Client: A helical tryptophan sits in the middle of the site on my target, a helix-turn-helix transcriptional regulator from the FCB group. My binder is a nanobody.

The target sequence is: MEEAYLEKPSLTKREMTILQEIALGRTTPQIAADLGLSPETVKWYRKQMLAKFSATTSAEMVRKAADYRLLQ

The starting nanobody is: DVQLVESGGGLVQPGGSLRLSCAYSGSTSSVKPVDWYRQAPGKERELVAGIFFRSAGYADSTNYADSVKGRFTISRDSAKNTVYLQMNSLKPEDTAVYYCNAPAKPGGDIYEYWGQGTQVTVSS

Modelled complex:
Amino acid sequence: MEEAYLEKPSLTKREMTILQEIALGRTTPQIAADLGLSPETVKWYRKQMLAKFSATTSAEMVRKAADYRLLQ
Amino acid sequence: DVQLVESGGGLVQPGGSLRLSCAYSGSTSSVKPVDWYRQAPGKERELVAGIFFRSAGYADSTNYADSVKGRFTISRDSAKNTVYLQMNSLKPEDTAVYYCNAPAKPGGDIYEYWGQGTQVTVSS
């Protein structure tokens, strides 16, 4: 079955950067340190992004993002 | 939309105290995390402290940079839509422009909102 049925989420530059960190397997504290953000702000972004992808786990979100060709 | 305005900066001697305020307005219900950053001349902007608003009956989550732990306290007053940074035992190294920052989703898209900053100068 083709994955083309789902509308590609629109991501900000910040969201795209965080998505790439998640795809590398980075934890919230690691992402916060890498980007100079608070851990609570990273958690907030992760929650918003899960909703954008209609995903319940980071693994599911990363799989969908790869299907949309949002990862590189 | 969300607007952030910092206040409370000034000139203070080492060992002194200041309280900064970050008043947020507009779509205030969309504001959840609020962070304080600072930028000294010639240096990169750095995180100082953060707060995440929790529901009534739960304490807000807070975090601090190692350089300010034990000296600075972040808090908020939800009735006044204001986040505070209480800065005690100030050192010359704390001299910087302090900015509050909030990512928010007032209309369904994420935006990053910044205040204009407030100057803190710690000098004898």

Consultant: That is the target's Trp44, touched by all three CDR loops. Numbering runs sequentially along each chain, with no antibody scheme. Every binding verdict here comes from a predicted interface, so structures and outcomes are computed, not measured.

Client: The first step is P33L/I110L. In the binder, CDR1's Pro33 rests on the target's Thr41 and Trp44, and CDR3's Ile110 on its Glu15, Trp44, Tyr45 and Gln48.

Consultant: Predicted binding is much weaker than for the start, with no reliable pose. Leucine keeps both positions hydrophobic, so shape or proline's rigidity may matter.

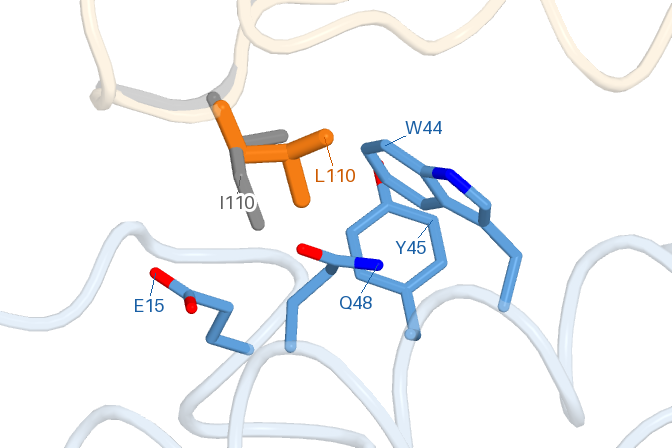
I110L overlaid on the earlier pose near Trp44 and Tyr45, with the old side chain gray, the new one orange and target residues blue. In every panel, a dashed line is a polar contact in that particular model; the discussion ignores those that don't recur across predictions.

Client: What about P33G/I110S, at those same contacts?

Consultant: It ranks far lower, and its placement is uncertain. Glycine and serine probably leave too little surface to cover the target's aromatic rings.

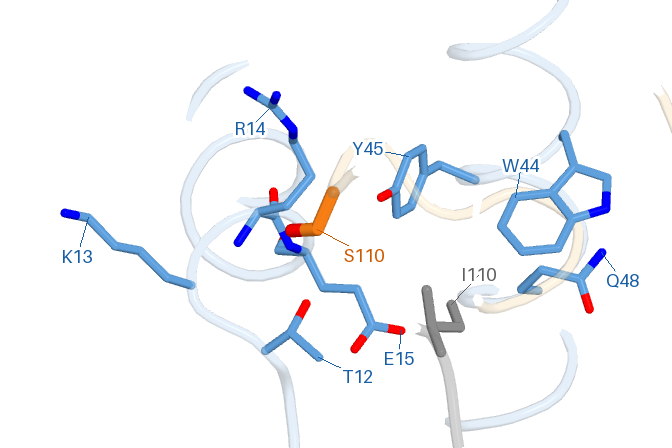
I110S overlaid on the earlier pose near Glu15, Trp44 and Tyr45.

Client: And K32W/F52N? CDR1's Lys32 lies against the target's Trp44, and CDR2's Phe52 against Glu40 and Trp44.

Consultant: The pair is predicted to weaken binding greatly, leaving no dependable pose. Tryptophan may crowd the site, or asparagine may be a poor substitute for the phenyl ring.

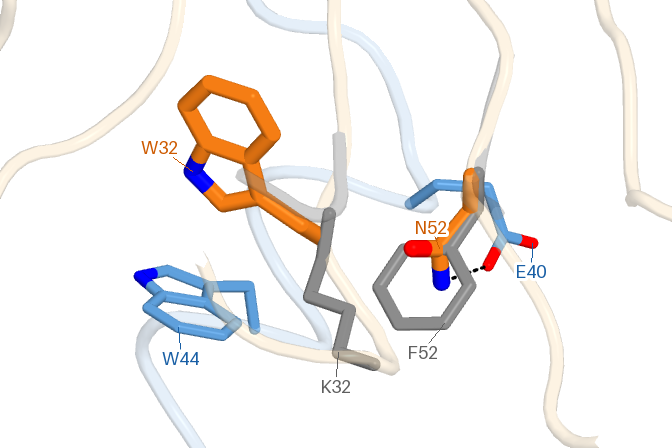
K32W/F52N with the target's Glu40 and Trp44.

Client: Next is P103E/K105A in CDR3. Pro103 sits on the target's Trp44 and Tyr45, while Lys105 grazes Trp44 and Gln48.

Consultant: That comes out far behind in the prediction, without a settled pose. Burying a negative charge against aromatic rings could be costly.

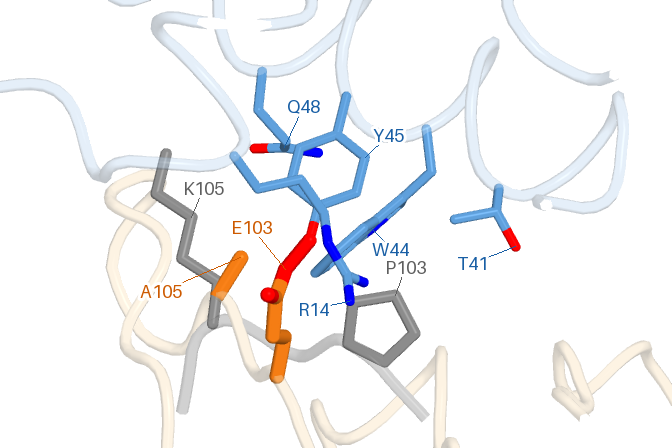
P103E/K105A with the target's Trp44, Tyr45 and Gln48.

Client: D35N/P103S replaces that proline along with CDR1's Asp35, which hydrogen-bonds to the target's Ser38 and Thr41.

Consultant: Predicted binding is weaker, and the arrangement is unclear. Serine offers the rings little surface, and asparagine may accept hydrogen bonds less well than aspartate.

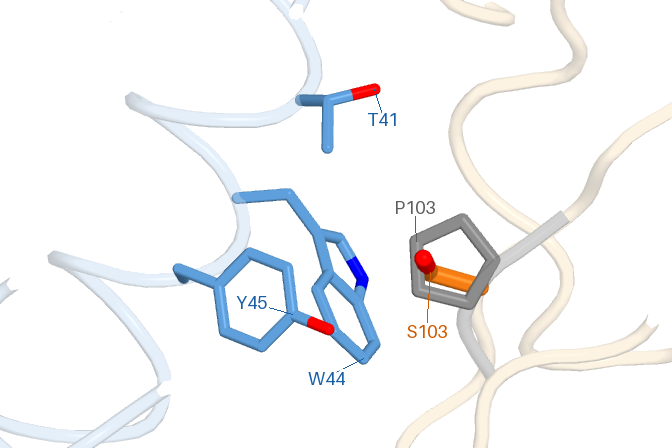
P103S overlaid on the earlier pose near Thr41, Trp44 and Tyr45.

Client: How does D35L/A104T fare? It changes the same aspartate and CDR3's Ala104, which only brushes the target's Trp44.

Consultant: It ranks much lower, with no trustworthy pose. Leucine's side chain cannot bond to the two hydroxyls, though threonine's added bulk could also be responsible.

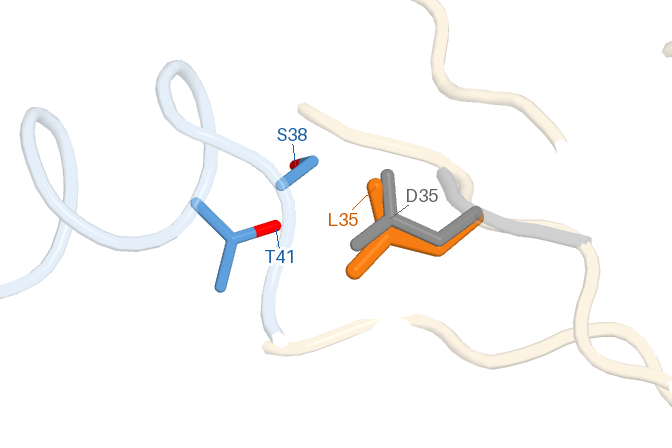
D35L overlaid on the earlier pose near Ser38 and Thr41.

Client: Take K32M/E112L. Lys32 touches the target's Trp44, and CDR3's Glu112 forms a salt bridge with its Arg14 and a hydrogen bond with Tyr45.

Consultant: Binding is predicted to be far weaker, and no clear pose emerges. Methionine resembles lysine's stem, so I suspect the loss of the acid more.

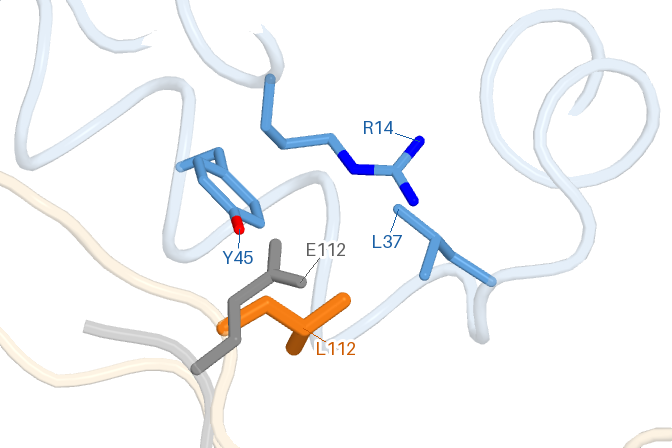
E112L with the target's Arg14, Leu37 and Tyr45.

Client: A104V/I110L enlarges the alanine beside the target's Trp44 and reshapes the isoleucine on Trp44 and Tyr45.

Consultant: It falls well behind in the prediction, with an unresolved pose. Both variants carrying Leu110 do poorly, suggesting that branching matters, but neither tests it alone.

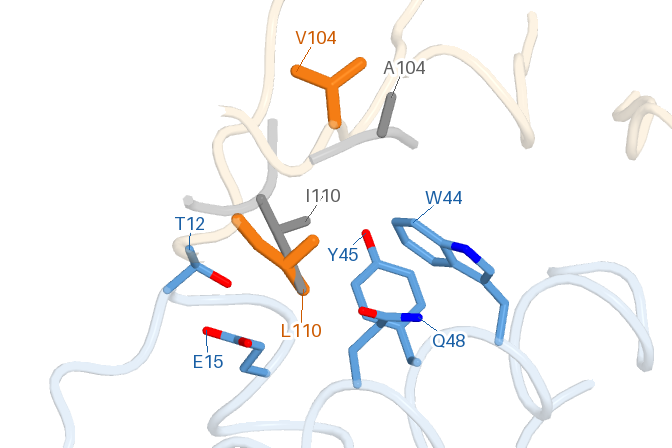
A104V/I110L with the target's Glu15, Trp44, Tyr45 and Gln48.

Client: What of F52T/I110V? Phe52 and Ile110 both touch the target's Trp44, among their other contacts.

Consultant: This ranks lower. Thr52 keeps the target's Glu40 but loses Trp44, while Val110 keeps Trp44 and Tyr45 but loses Glu15 and Gln48. The smaller side chains seem to underfill the site.

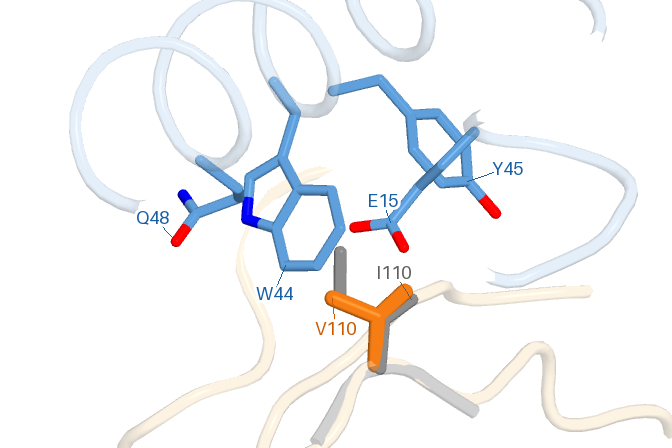
I110V with the target's Glu15, Trp44, Tyr45 and Gln48.

Client: S55D/P106Y changes CDR2's Ser55 and CDR3's Pro106, neither in steady contact with the target.

Consultant: Predicted binding is weaker. The new residues make no lasting contact either, so the contacts don't explain it.

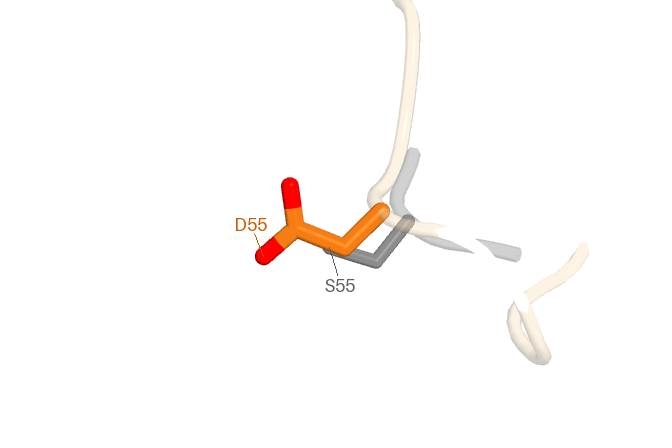
S55D, with no target residue close enough to draw.

Client: Then P103Y/K105S, replacing the proline on the target's Trp44 and Tyr45 and the lysine skimming Trp44 and Gln48?

Consultant: It comes out behind in the prediction. Tyr103 keeps both rings and adds Thr41, and Ser105 touches Trp44. The binder's Asp35 loses both hydrogen bonds, and Ile110 loses Glu15. The binder's Asp109 now meets the target's Thr12 and pairs with Lys52, but also approaches Glu15, whose like charge may offset those gains.

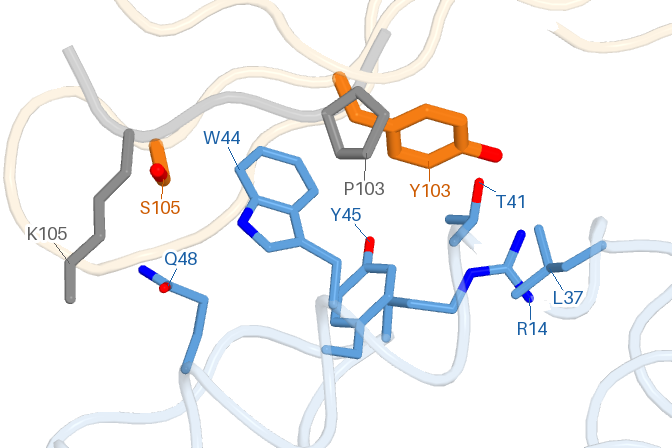
P103Y/K105S with the target's Thr41, Trp44, Tyr45 and Gln48.

Client: K105N/E112Q alters that lightly touching lysine and the glutamate paired with the target's Arg14.

Consultant: It is predicted to weaken binding sharply, and the pose is unreliable. Glutamine keeps glutamate's size without its charge, which hints that the salt bridge matters.

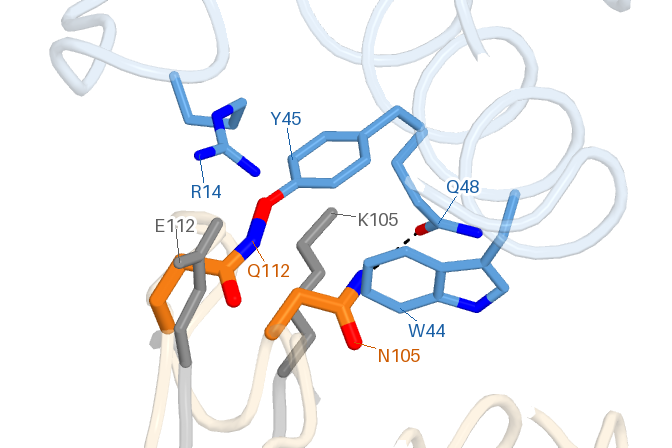
K105N/E112Q with the target's Arg14, Trp44, Tyr45 and Gln48.

Client: And K32I/P103D? Both original residues lean on the target's Trp44, and the proline also on Tyr45.

Consultant: The variant ranks far lower, with no convincing placement. As with glutamate at 103, an acid may suit those rings badly, though Ile32 could contribute.

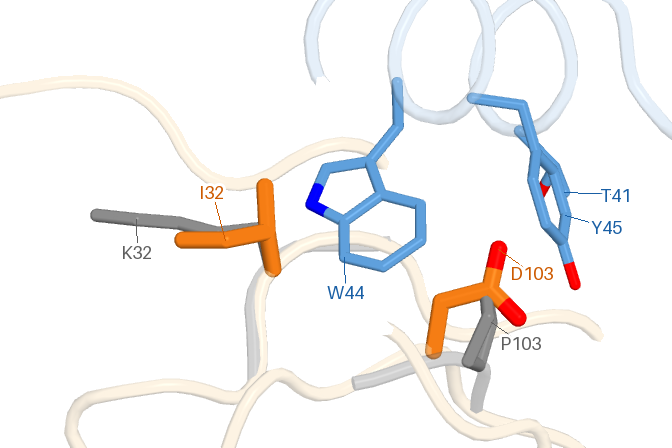
K32I/P103D overlaid on the earlier pose near Thr41, Trp44 and Tyr45.

Client: P33Y/E112G swaps the proline on the target's Thr41 and Trp44, and the glutamate bonded to Arg14 and Tyr45.

Consultant: Predicted binding is much weaker, again without a firm pose. Tyrosine may be too large there, and glycine cannot form the salt bridge. The starting design is still the current lead.

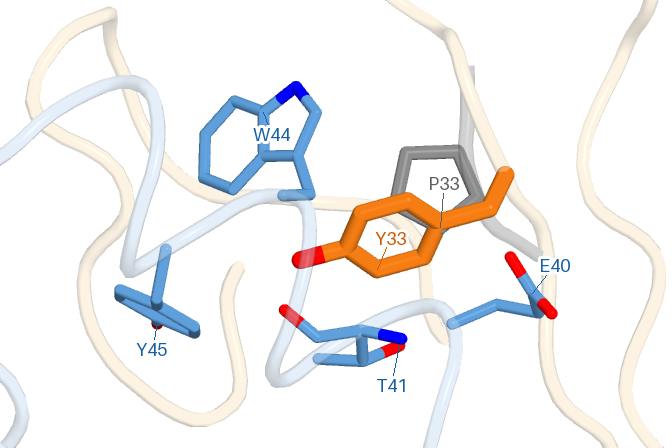
P33Y overlaid on the earlier pose near Thr41, Trp44 and Tyr45.

Client: How about P103H/D109N? Pro103 rests on the target's Trp44 and Tyr45, and CDR3's Asp109 has no steady partner.

Consultant: This comes out far ahead in the prediction and becomes the current lead. His103 touches the target's Thr41 and Tyr45, and hydrogen-bonds to Tyr45. Asn109 bonds to Ser10 and Lys52 and lies against Thr12. The binder's Gly108 and Ile110 gain backbone hydrogen bonds to Lys52 and Thr12 respectively, and Lys105 settles on Gln48. Asp35 loses its two bonds, and Ile110 its packing against Glu15.

Histidine's compact polar ring may suit Tyr45, while neutral asparagine probably lets CDR3 approach without repulsion from the target's Glu15. Neither substitution can take the credit alone.

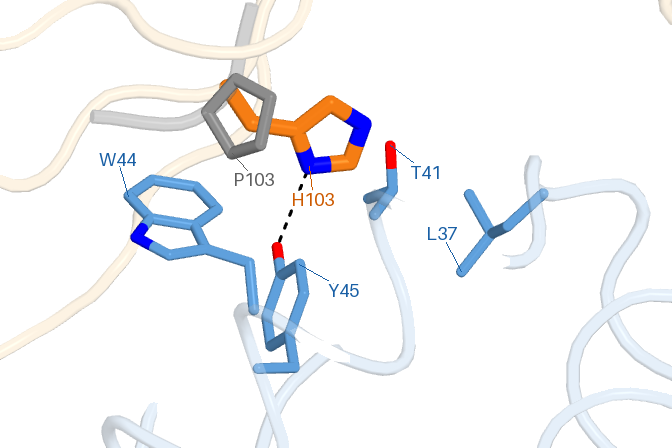
P103H with the target's Thr41, Trp44 and Tyr45.

Client: On that lead, consider V31I/K32R in CDR1. Val31 has no regular target contact, and Lys32 lies on Trp44.

Consultant: It is predicted to strengthen binding, so both substitutions carry forward. Ile31 still has no partner, Arg32 stays on Trp44, and the binder's His103 loses Thr41. Arginine's flat, charged end may stack well on tryptophan, but the contacts show no clear gain.

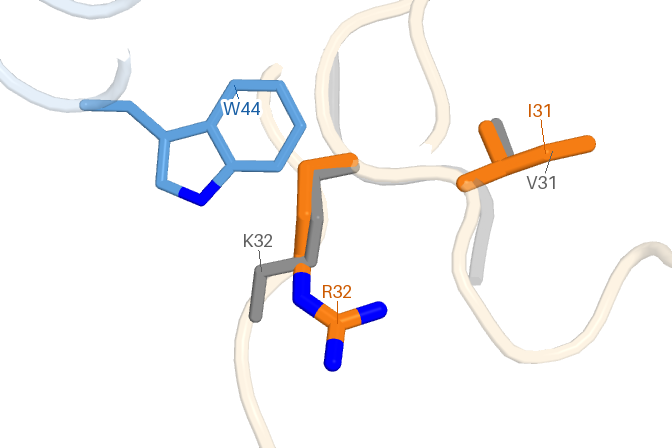
V31I/K32R with the target's Trp44.

Client: Now add K105L/P106R. Lys105 sits against the target's Trp44 and Gln48, while Pro106 makes no steady contact.

Consultant: It ranks higher and becomes the current lead. Leu105 keeps both contacts, and Arg106 finds no lasting partner. Leucine may give better nonpolar cover to Trp44, although the substitutions aren't separated.

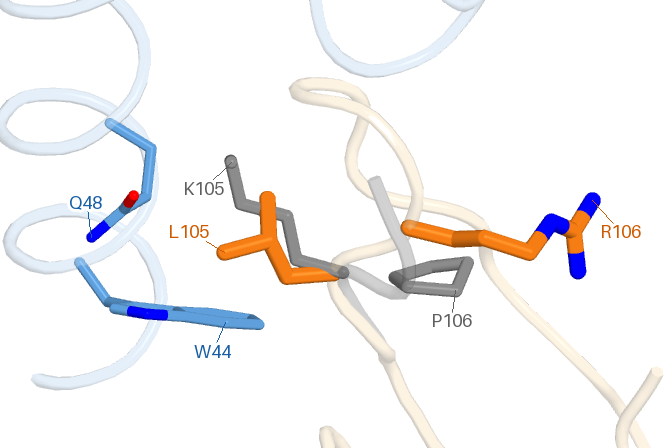
K105L/P106R with the target's Trp44 and Gln48.

Client: And R32L/F52R on top of that? Arg32 touches the target's Trp44, and Phe52 touches Glu40 and Trp44.

Consultant: Predicted binding is far weaker, with no credible pose, so the current lead stays. Arginine could in principle pair with Glu40, but that may not compensate for disturbing two contacts with Trp44.

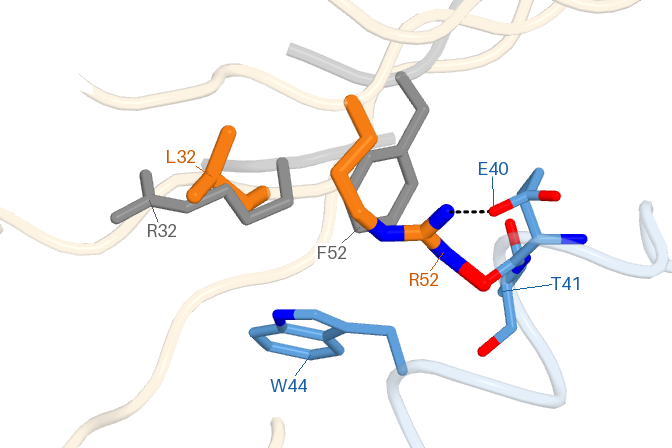
R32L/F52R with the target's Glu40, Thr41 and Trp44.

Client: Which design is best overall?

Consultant: The one carrying V31I/K32R/P103H/K105L/P106R/D109N. It ranks far above the start, with a confidently predicted interface.

Its sequence is: DVQLVESGGGLVQPGGSLRLSCAYSGSTSSIRPVDWYRQAPGKERELVAGIFFRSAGYADSTNYADSVKGRFTISRDSAKNTVYLQMNSLKPEDTAVYYCNAHALRGGNIYEYWGQGTQVTVSS

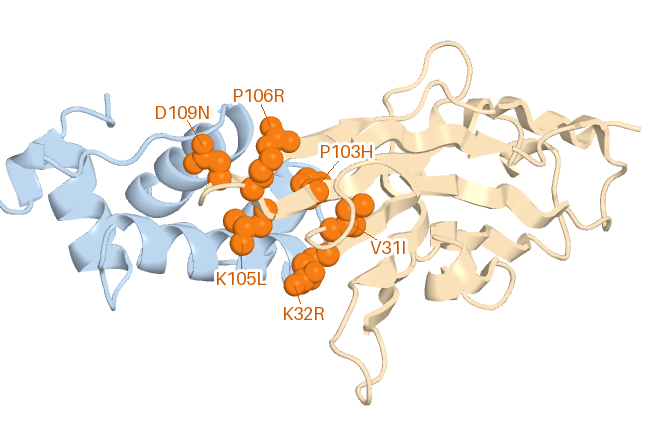
The final complex, with the target pale blue, the binder pale orange and side chains that differ from the start as orange spheres.

Client: So what does this target want from a binder?

Consultant: The predictions favor surrounding the target's Trp44 with the binder's Arg32, Pro33, Phe52, His103, Leu105 and Ile110. That means a long cation at 32, proline at 33, an aromatic at 52, a ring that can hydrogen-bond to Tyr45 at 103, and aliphatic side chains at 105 and 110.

Around that core, they favor neutral Asn109 bonding to the target's Ser10 and Lys52, and acidic Glu112 pairing with Arg14. The backbones of the binder's Gly108 and Ile110 add hydrogen bonds. In the framework, Tyr37 bonds to the backbone of the target's Gly36, and Leu47 rests on Leu37 and Ser38.

They disfavor acids at 103, an acid close to the target's Glu15, losing the charge at 112, and replacing Pro33, Phe52 or Ile110. Every step changes two residues, so these preferences remain inferences.